An arginine on a β-strand stood out at this site on the sulfur carrier protein ThiS, offering both a charged side chain and backbone groups for hydrogen bonding. The binder was an antibody Fv. Structures and outcomes alike came from computation, and none was measured in an experiment.

Target: MNISVNGRPARVDPGTALDALVRTLTAAPSGVAAAVNETVVPRTRWAATTLAEGDRVEVLTAVQGG

Starting Fv: VH: QVQLVQSGAEVKKPGSSVKVSCKASGGSIDIHLMSWVRQAPGQGLEWMGWIRPFLGKTNYAQKFQGRVIITADESSNTAYMELNSLKSEDTAVYYCAKGLLNPGYDDPGEDSYGREIWGQGTMVTVSS VL: DIVLTQTPLSLPVSLGDQASISCRSSQSLLHSNGNTFLHWYLQKPGQSPKLLIYKVSNRASGVPDRFSGSGSGTDFTLKISRVEAEDLGVYFCSQRTQHYPWTFGAGTKLELK

Computed backbone of the complex, before any changes:
């Protein structure tokens, strides 16, 4: 399944939820924001937010690392 | 569904190297964490390291630092583990595993654990 | 390294028995995020390991409810209420915390008497 992450093309398994994607990208315990197709997704909804073909995901952290 | 298929068994001499491949089908290695775990005959499991292919980042167990190289080729959807300077103690079945979760988030998703997949294993025998 | 000590190393059973397997960690597996990253795997003869229980007590998809996990901190238990033939094999506990390397217990072989 083809998506973009912070403007970069990425491939994920079909049916991947946003929380799994975020955890692959960062281990930060807090200070992480995520949006799908310009809509901010609250952290409490990440596990229930299933990604779809062509989704544009933005993940922002207060501290870069990893 | 998602499947990991590893390269065939190998017999090696001490001091040589081995490179095991792990090809994914029905899924992607790009964004997902790929781990390597080995099991000596009749023994427990030993984590060797992981790669985050999208980020180009690796983490190796201290025991293998300097001898192990984990790589990924996103275009062929294949991960690789190379172990150098082989010893008889390196005789083991080598597994690749996709989606072993990295700790550090405070709201983990149940769905993430349901996506853990292991390859069939590759026997590497090191004997003189 | 975090050492996971499993007892017993071999557990002979009859089909229908209750089985109980212990895993003790050399240090707390409670993560600063409130999760406890202690997992259980089953490896059947000739197969790769398969995730059975994650985060102490959560059954992976397709795992029968006769399997249950419990514990906290350093002491964890896997129970099988009624052993079936398909449950035979080697059980491993595993930890995946911020403390590298990630480690496994030595395994408990569940086998017929």
């Amino acid at each position: 399944m083809n998506i973009s992450v912070n403007g970069r093309p990425a491939r994920v398994d079909p049916g991947t939820a946003l929380d799994a994607l975020v955890r692959t990208l960062t281990a930060a315990p807090s200070g992480v924001a995520a949006a799908v197709n310009e809509t901010v997704v609250p952290r409490t909804r990440w596990a229930a937010t299933t990604l779809a073909e062509g989704d544009r995901v933005e993940v922002l952290t207060a501290v870069q690392g990893g | 569904q998602v499947q990991l298929v590893q390269s065939g068994a190998e017999v090696k001499k001490p001091g040589s190297s081995v490179k095991v491949s792990c090809k994914a089908s029905g899924g992607s290695i790009d964004i997902h964490l790929m781990s390597w775990v080995r099991q000596a005959p009749g023994q427990g499991l030993e984590w060797m390291g992981w790669i985050r292919p999208f980020l180009g980042k690796t983490n190796y167990a201290q025991k293998f630092q300097g001898r192990v190289i984990i790589t990924a080729d996103e275009s062929s959807n294949t991960a690789y583990m190379e172990l150098n300077s082989l010893k008889s103690e390196d005789t083991a079945v080598y597994y690749c595993a996709k989606g072993l979760l990295n700790p550090g988030y405070d709201d983990p998703g149940e769905d993430s654990y349901g996506r853990e997949i292991w390859g069939q294993g590759t026997m590497v025998t090191v004997s003189s | 390294d975090i050492v996971l000590t499993q007892t017993p190393l071999s557990l002979p059973v009859s089909l229908g028995d209750q089985a109980s397997i212990s895993c003790r960690s050399s240090q707390s597996l409670l993560h600063s995020n409130g999760n406890t990253f202690l997992h259980w795997y089953l490896q059947k003869p000739g197969q790769s390991p398969k995730l059975l229980i994650y985060k102490v007590s959560n059954r992976a998809s397709g795992v029968p409810d006769r399997f249950s996990g419990s514990g906290s901190g350093t002491d964890f238990t896997l129970k099988i209420s009624r052993v079936e033939a398909e449950d035979l094999g080697v059980y491993f506990c595993s930890q995946r915390t911020q403390h590298y390397p990630w480690t496994f217990g030595a395994g408990t072989k569940l086998e017929l008497k």

Binder residues are marked VH or VL and numbered sequentially along each chain; unmarked residues belong to ThiS. Each variant was built on, and compared with, the baseline, meaning the best design up to that point.

## Variant 1: VH S28Y

VH S28, in CDR-H1, lay against R11 and V12, hydrogen-bonded to the R11 backbone, and bonded to D13 through its own backbone. With tyrosine there, the design ranked better and became the baseline. The R11 hydrogen bond disappeared while the other contacts stayed, so the ring probably compensated by covering more of the strand.

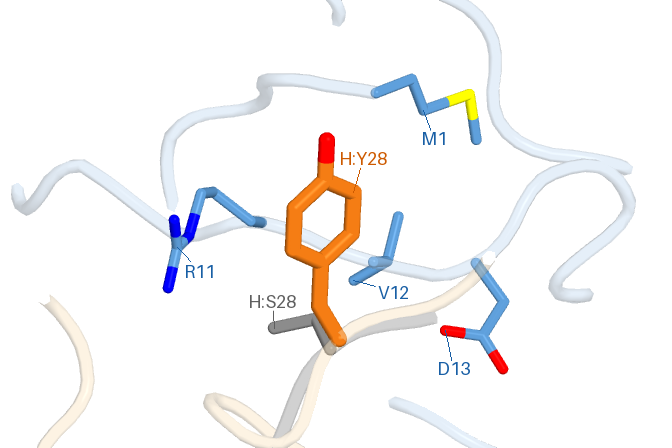
VH S28Y beside R11, V12 and D13, with the old side chain gray, the new one orange and target residues blue. These views use one predicted model apiece and draw its polar contacts as dashes; the text counts only contacts that most of the models share.

## Variant 2: VH Y105H

VH Y105, in CDR-H3, rested on P29. Histidine left the ranking about level and was not kept. It touched A27 and P29, while VH R115 gained a hydrogen bond to the P14 backbone. Either ring apparently suited this loop.

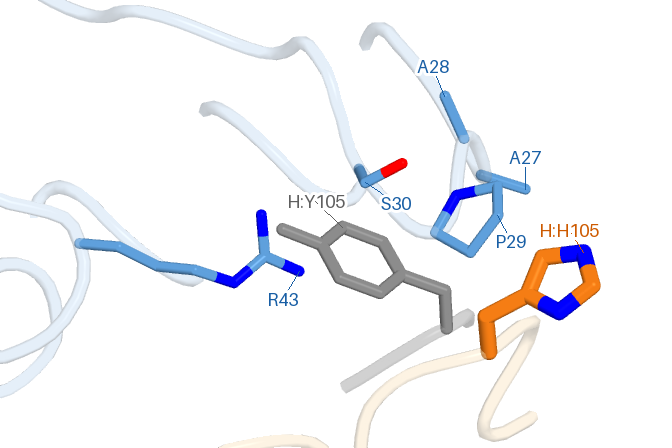
VH Y105H near A27, P29 and R43.

## Variant 3: VH D106E

VH D106 lay against R23. Lengthening it to glutamate made little difference to predicted affinity, and the baseline stood. The glutamate found no lasting partner, suggesting that the original contact contributed little.

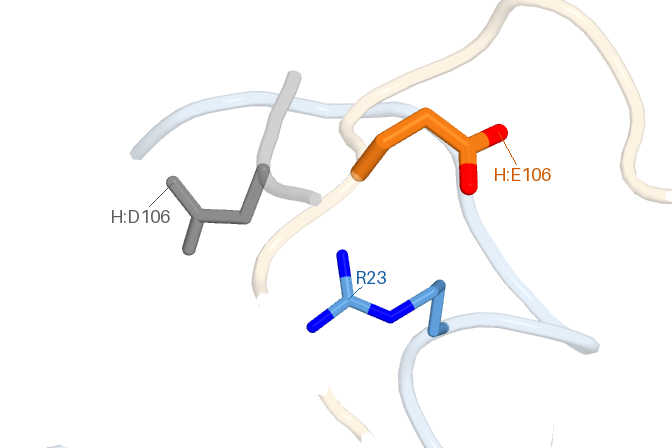
VH D106E near R23, with the old binder laid onto the new pose.

## Variant 4: VH G27E/I31A/D106E/S112L

VH I31 sat against V12, L21 and T24, and VH D106 against R23; VH G27 and VH S112 only grazed D13 and A20, respectively. The variant ranked far worse and could not be placed reliably. Since VH D106E alone was neutral, suspicion fell on the other mutations. Alanine may have left a hydrophobic patch uncovered, or the new glutamate in CDR-H1 may have repelled D13.

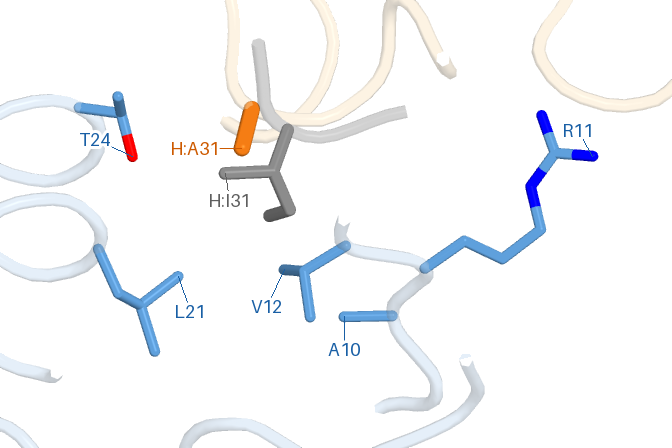
VH I31A among V12, L21 and T24.

## Variant 5: VH D30N/R52I/F54N/R115I

VH D30 formed a salt bridge with R11 and bonded to its backbone. In CDR-H2, VH F54 covered V5, R8, A10 and L25, with a backbone hydrogen bond to R8. VH R52 and VH R115 bonded to the backbones of T24 and G15, respectively. Predicted affinity fell sharply, and no trustworthy pose emerged. Removing a ring from a largely nonpolar patch was a plausible cause, though the mutations were not separated.

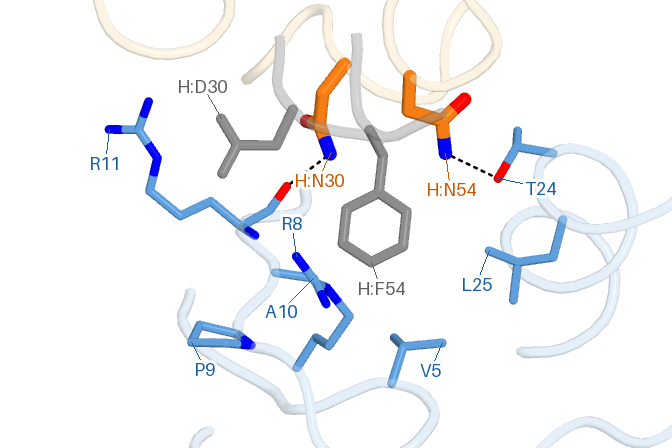
VH F54N and VH D30N near V5, R8, A10, R11 and L25.

## Variant 6: VH I31L/F54Y/D107S

VH I31 and VH F54 covered the nonpolar surface just described, while VH D107 skimmed R23. The variant ranked about the same and was set aside. The leucine retained only L21; the tyrosine lost V5 but added a hydrogen bond to the R8 backbone. The serine made no stable contact, and VH D30 lost its bond to the R11 backbone. Keeping hydrophobic and aromatic character probably made these shifts tolerable.

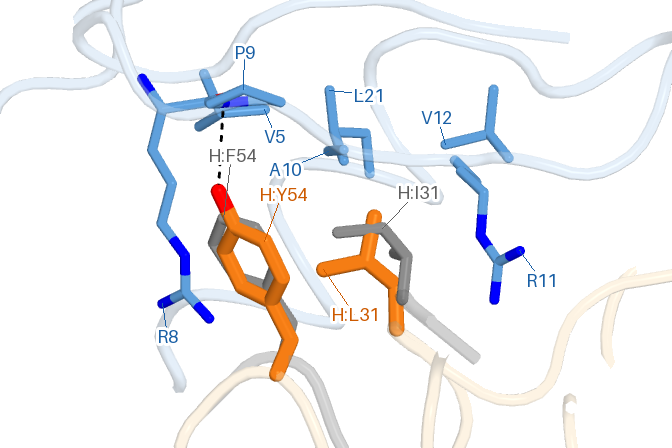
VH F54Y and VH I31L near V5, R8, A10, V12 and L21.

## Variant 7: VH F54N/K98G/Y105S

VH F54 covered the patch around V5, VH K98 formed a salt bridge with D13, and VH Y105 touched P29. A large predicted loss followed, with no dependable pose. Two rings and a charge pair went together, so none could be blamed alone, although both variants containing VH F54N had fared badly.

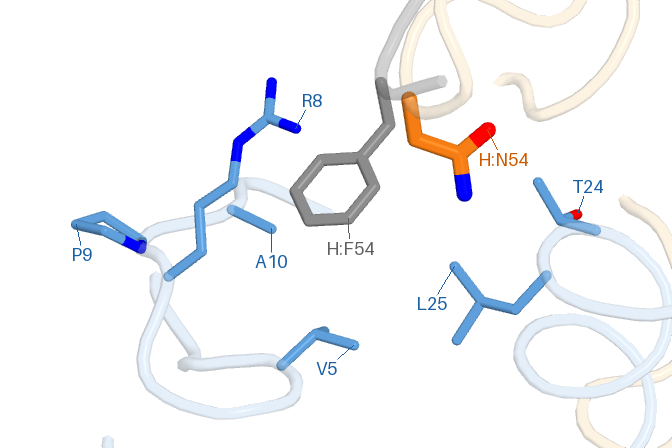
VH F54N near V5, R8, A10 and L25, with the variant laid onto the earlier design's pose.

## Variant 8: VH Y28W/R115V

VH Y28 lay over R11 and V12, and VH R115 bonded to the G15 backbone. This pair ranked worse. Tryptophan preserved the tyrosine's contacts and VH Y113 gained one with A20, but valine had no partner. The missing hydrogen bond was a likely cost, though the larger ring may also have contributed.

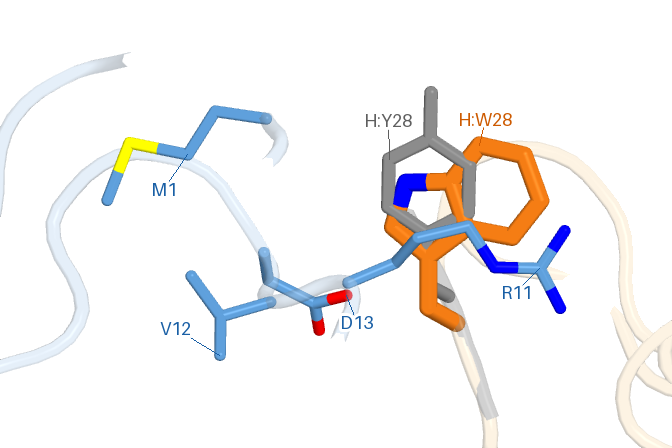
VH Y28W beside R11, V12 and D13.

## Variant 9: VH D30W

VH D30 engaged R11 through packing, a salt bridge and a hydrogen bond to its backbone. With tryptophan, predicted affinity fell steeply and the pose became uncertain. The bulky ring may not have fitted beside the strand, and it could not reproduce the aspartate's polar contacts.

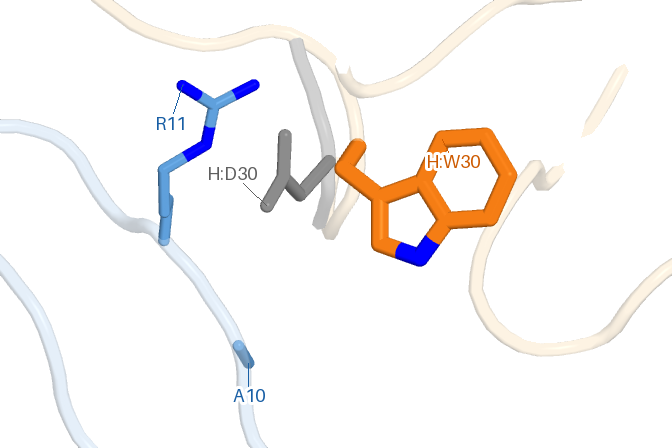
VH D30W near A10 and R11.

## Variant 10: VH Y28S/H32Y

VH Y28 covered R11 and V12, whereas VH H32 only brushed D13. The ranking hardly moved, and the baseline stayed. Serine recovered its bond to the R11 backbone, and VH N77 also bonded to R11. VH Y32 settled against V12 and D13, hydrogen-bonding to T16 and the D13 backbone. These additions may have offset undoing the earlier favorable mutation.

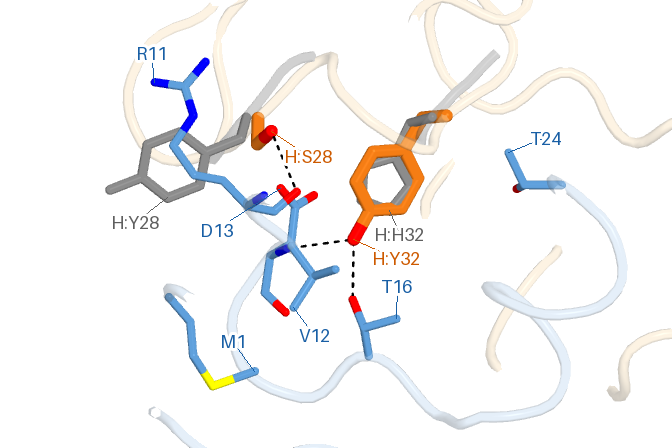
VH Y28S and VH H32Y near R11, V12, D13 and T16.

## Variant 11: VH H32Y/P108G

VH H32 had only marginal contact with D13, as did VH P108 with D19 and R23. The pair brought a predicted gain and became the baseline. VH Y32 made the same contacts as in the previous variant, now with VH Y28 retained, while the glycine made no persistent contact. The tyrosine offered the clearer explanation, but a more flexible CDR-H3 may also have helped.

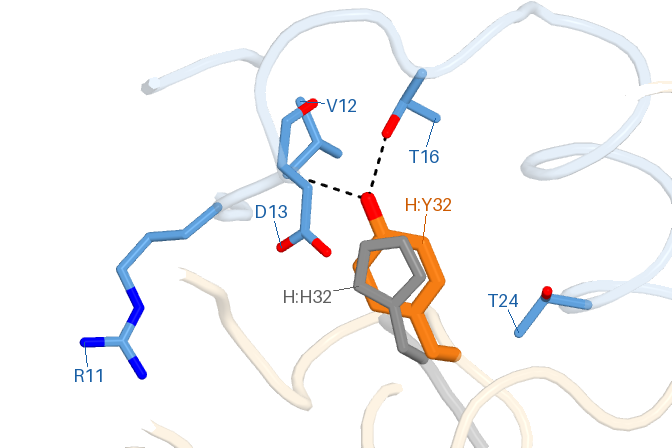
VH H32Y beside V12, D13 and T16.

## Variant 12: VH L101V/N102R/D111N and VL H31D

VH N102 grazed A27 and VH D111 grazed R23; neither VH L101 nor VL H31 held a contact. Predicted affinity rose, and all four mutations were carried forward. VH R102 bonded to the R23 backbone. VH N111 nestled against A17 and D19, hydrogen-bonding to D19 and the A47 backbone, while the other two remained unengaged. An amide can donate hydrogen bonds to an acid that would repel aspartate, which may explain part of the shared gain.

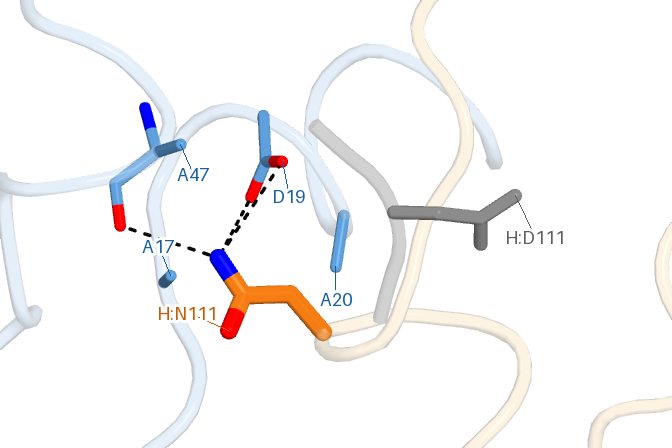
VH D111N near A17, D19 and A47, with the old binder laid onto the new pose.

## Variant 13: VH G27D/Y28P/Y105D/D106P

VH Y105 now lay against A28, P29 and R43, hydrogen-bonding to the last. VH Y28 covered R11 and V12 and bonded through its backbone to D13, while VH G27 skimmed D13 and VH D106 skimmed R23. The variant ranked far worse, without a credible pose. Both rings were gone, and the prolines, which restrict the backbone and lack an amide hydrogen, may have distorted both loops.

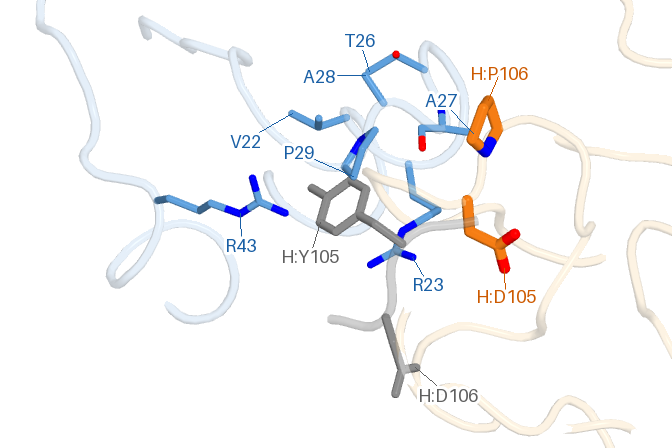
VH Y105D and VH D106P near R23, A28, P29 and R43, with the variant laid onto the earlier design's pose.

## Variant 14: VH R52Y/K57Y/Y105V/G108W

VH R52 bonded to the T24 backbone, and VH Y105 engaged A28, P29 and R43. VH K57 lightly touched G65 and G66, as VH G108 did R23. The result was a predicted loss. VH Y52 packed against and bonded to T24, VH W108 met R23, and VH Y57 found no partner. VH V105 shifted to R23 and A27, so losing the ring's contacts may have outweighed the additions.

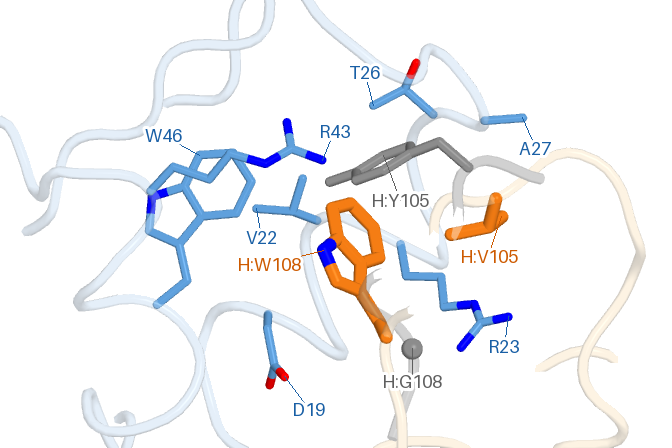
VH Y105V and VH G108W near R23, A27 and R43.

## Variant 15: VH R52L/D107E

VH R52 bonded to the T24 backbone, while VH D107 now formed salt bridges with R23 and R43 and a backbone hydrogen bond to R23. Predicted affinity was essentially unchanged, and the pair was not adopted. Leucine rested on T24, glutamate kept only the R43 bridge, and VH R102 gained a bond to the T24 backbone. The exchanges appeared to balance.

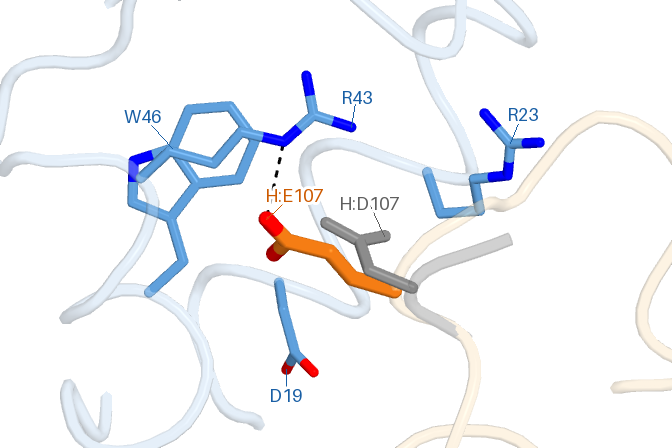
VH D107E near R23 and R43.

## Variant 16: VH D30N/D107E

Both aspartates paired with arginines: VH D30 with R11, and VH D107 with R23 and R43. This variant ranked level with the baseline, which stayed. The asparagine lost contact and the glutamate only grazed R43. VH I31 left V12 and VH F54 left A10, while VH R102 added a backbone bond to R23. The contacts did not explain the unchanged ranking, but it suggested that bulk, more than lost charge, had been the trouble with VH D30W.

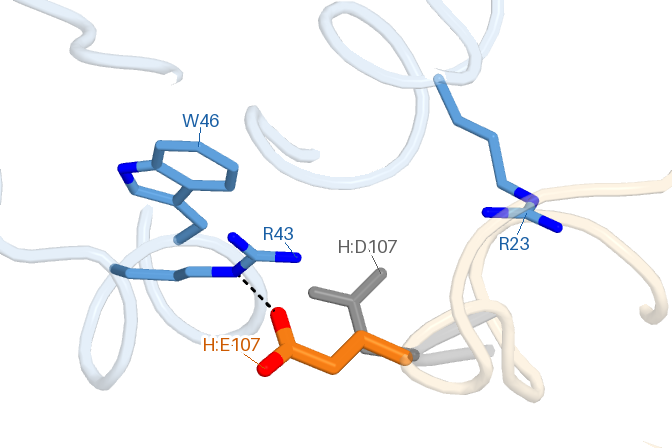
VH D107E near R23, R43 and W46.

## Variant 17: VH Y32V/R52L/D107E

VH Y32 engaged V12, D13 and T16, VH R52 the T24 backbone, and VH D107 both R23 and R43. The combination ranked better and became the baseline. VH L52 and VH E107 behaved as in variant 15, which had been neutral, so valine made the difference in this background. It only brushed T24, yet neighboring VH I31 gained contacts with V5, A10 and T24. The smaller side chain may have let the isoleucine settle more fully, outweighing the tyrosine's own contacts.

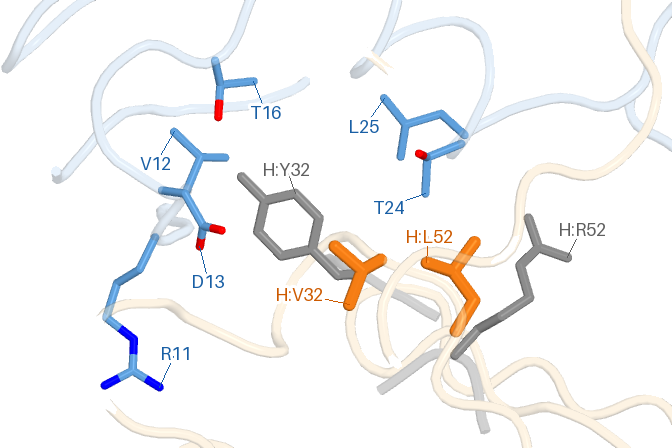
VH Y32V and VH R52L near V12, D13, T16 and T24.

## The final design

Variant 17 was the best overall, ranking far better than the start with a confidently predicted interface. It carried VH S28Y/H32V/R52L/L101V/N102R/D107E/P108G/D111N and VL H31D.

Final Fv: VH: QVQLVQSGAEVKKPGSSVKVSCKASGGYIDIVLMSWVRQAPGQGLEWMGWILPFLGKTNYAQKFQGRVIITADESSNTAYMELNSLKSEDTAVYYCAKGLVRPGYDEGGENSYGREIWGQGTMVTVSS VL: DIVLTQTPLSLPVSLGDQASISCRSSQSLLDSNGNTFLHWYLQKPGQSPKLLIYKVSNRASGVPDRFSGSGSGTDFTLKISRVEAEDLGVYFCSQRTQHYPWTFGAGTKLELK

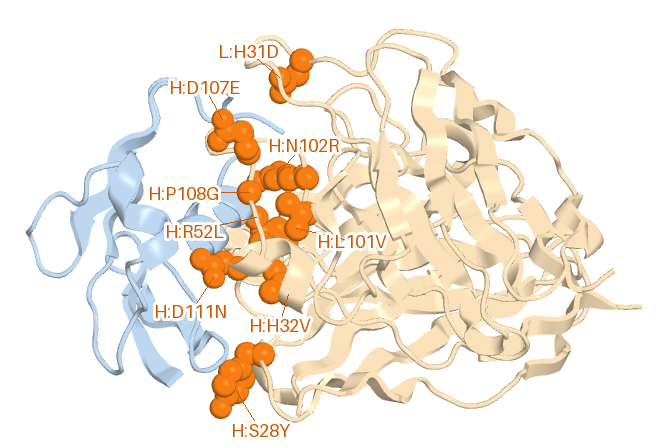
The final complex, with ThiS pale blue, the binder pale orange and side chains that differ from the start as orange spheres.

The predictions favored a hydrophobic center, with VH I31 and an aromatic VH 54 covering V5, A10, L21 and L25. Beside it, they favored tyrosine at VH 28 over R11 and V12, a compact polar residue at VH 30, and valine at VH 32 when combined with VH L52 and VH E107.

CDR-H3 supplied a ring at VH 105 against P29 and R43, along with polar partners whose separate contributions remained uncertain. VH K98 paired with D13, VH N111 bonded to D19, and the arginines at VH 102 and VH 115 reached the target's backbone. Acids at VH 106 and VH 107 met R23 and R43, although both positions tolerated substitution.

The clearest thing to avoid was tryptophan at VH 30. Variants that trimmed VH I31, removed the rings at VH 54 or VH 105, replaced VH R115, or put prolines at VH 28 and VH 106 also ranked worse, though always with other mutations present.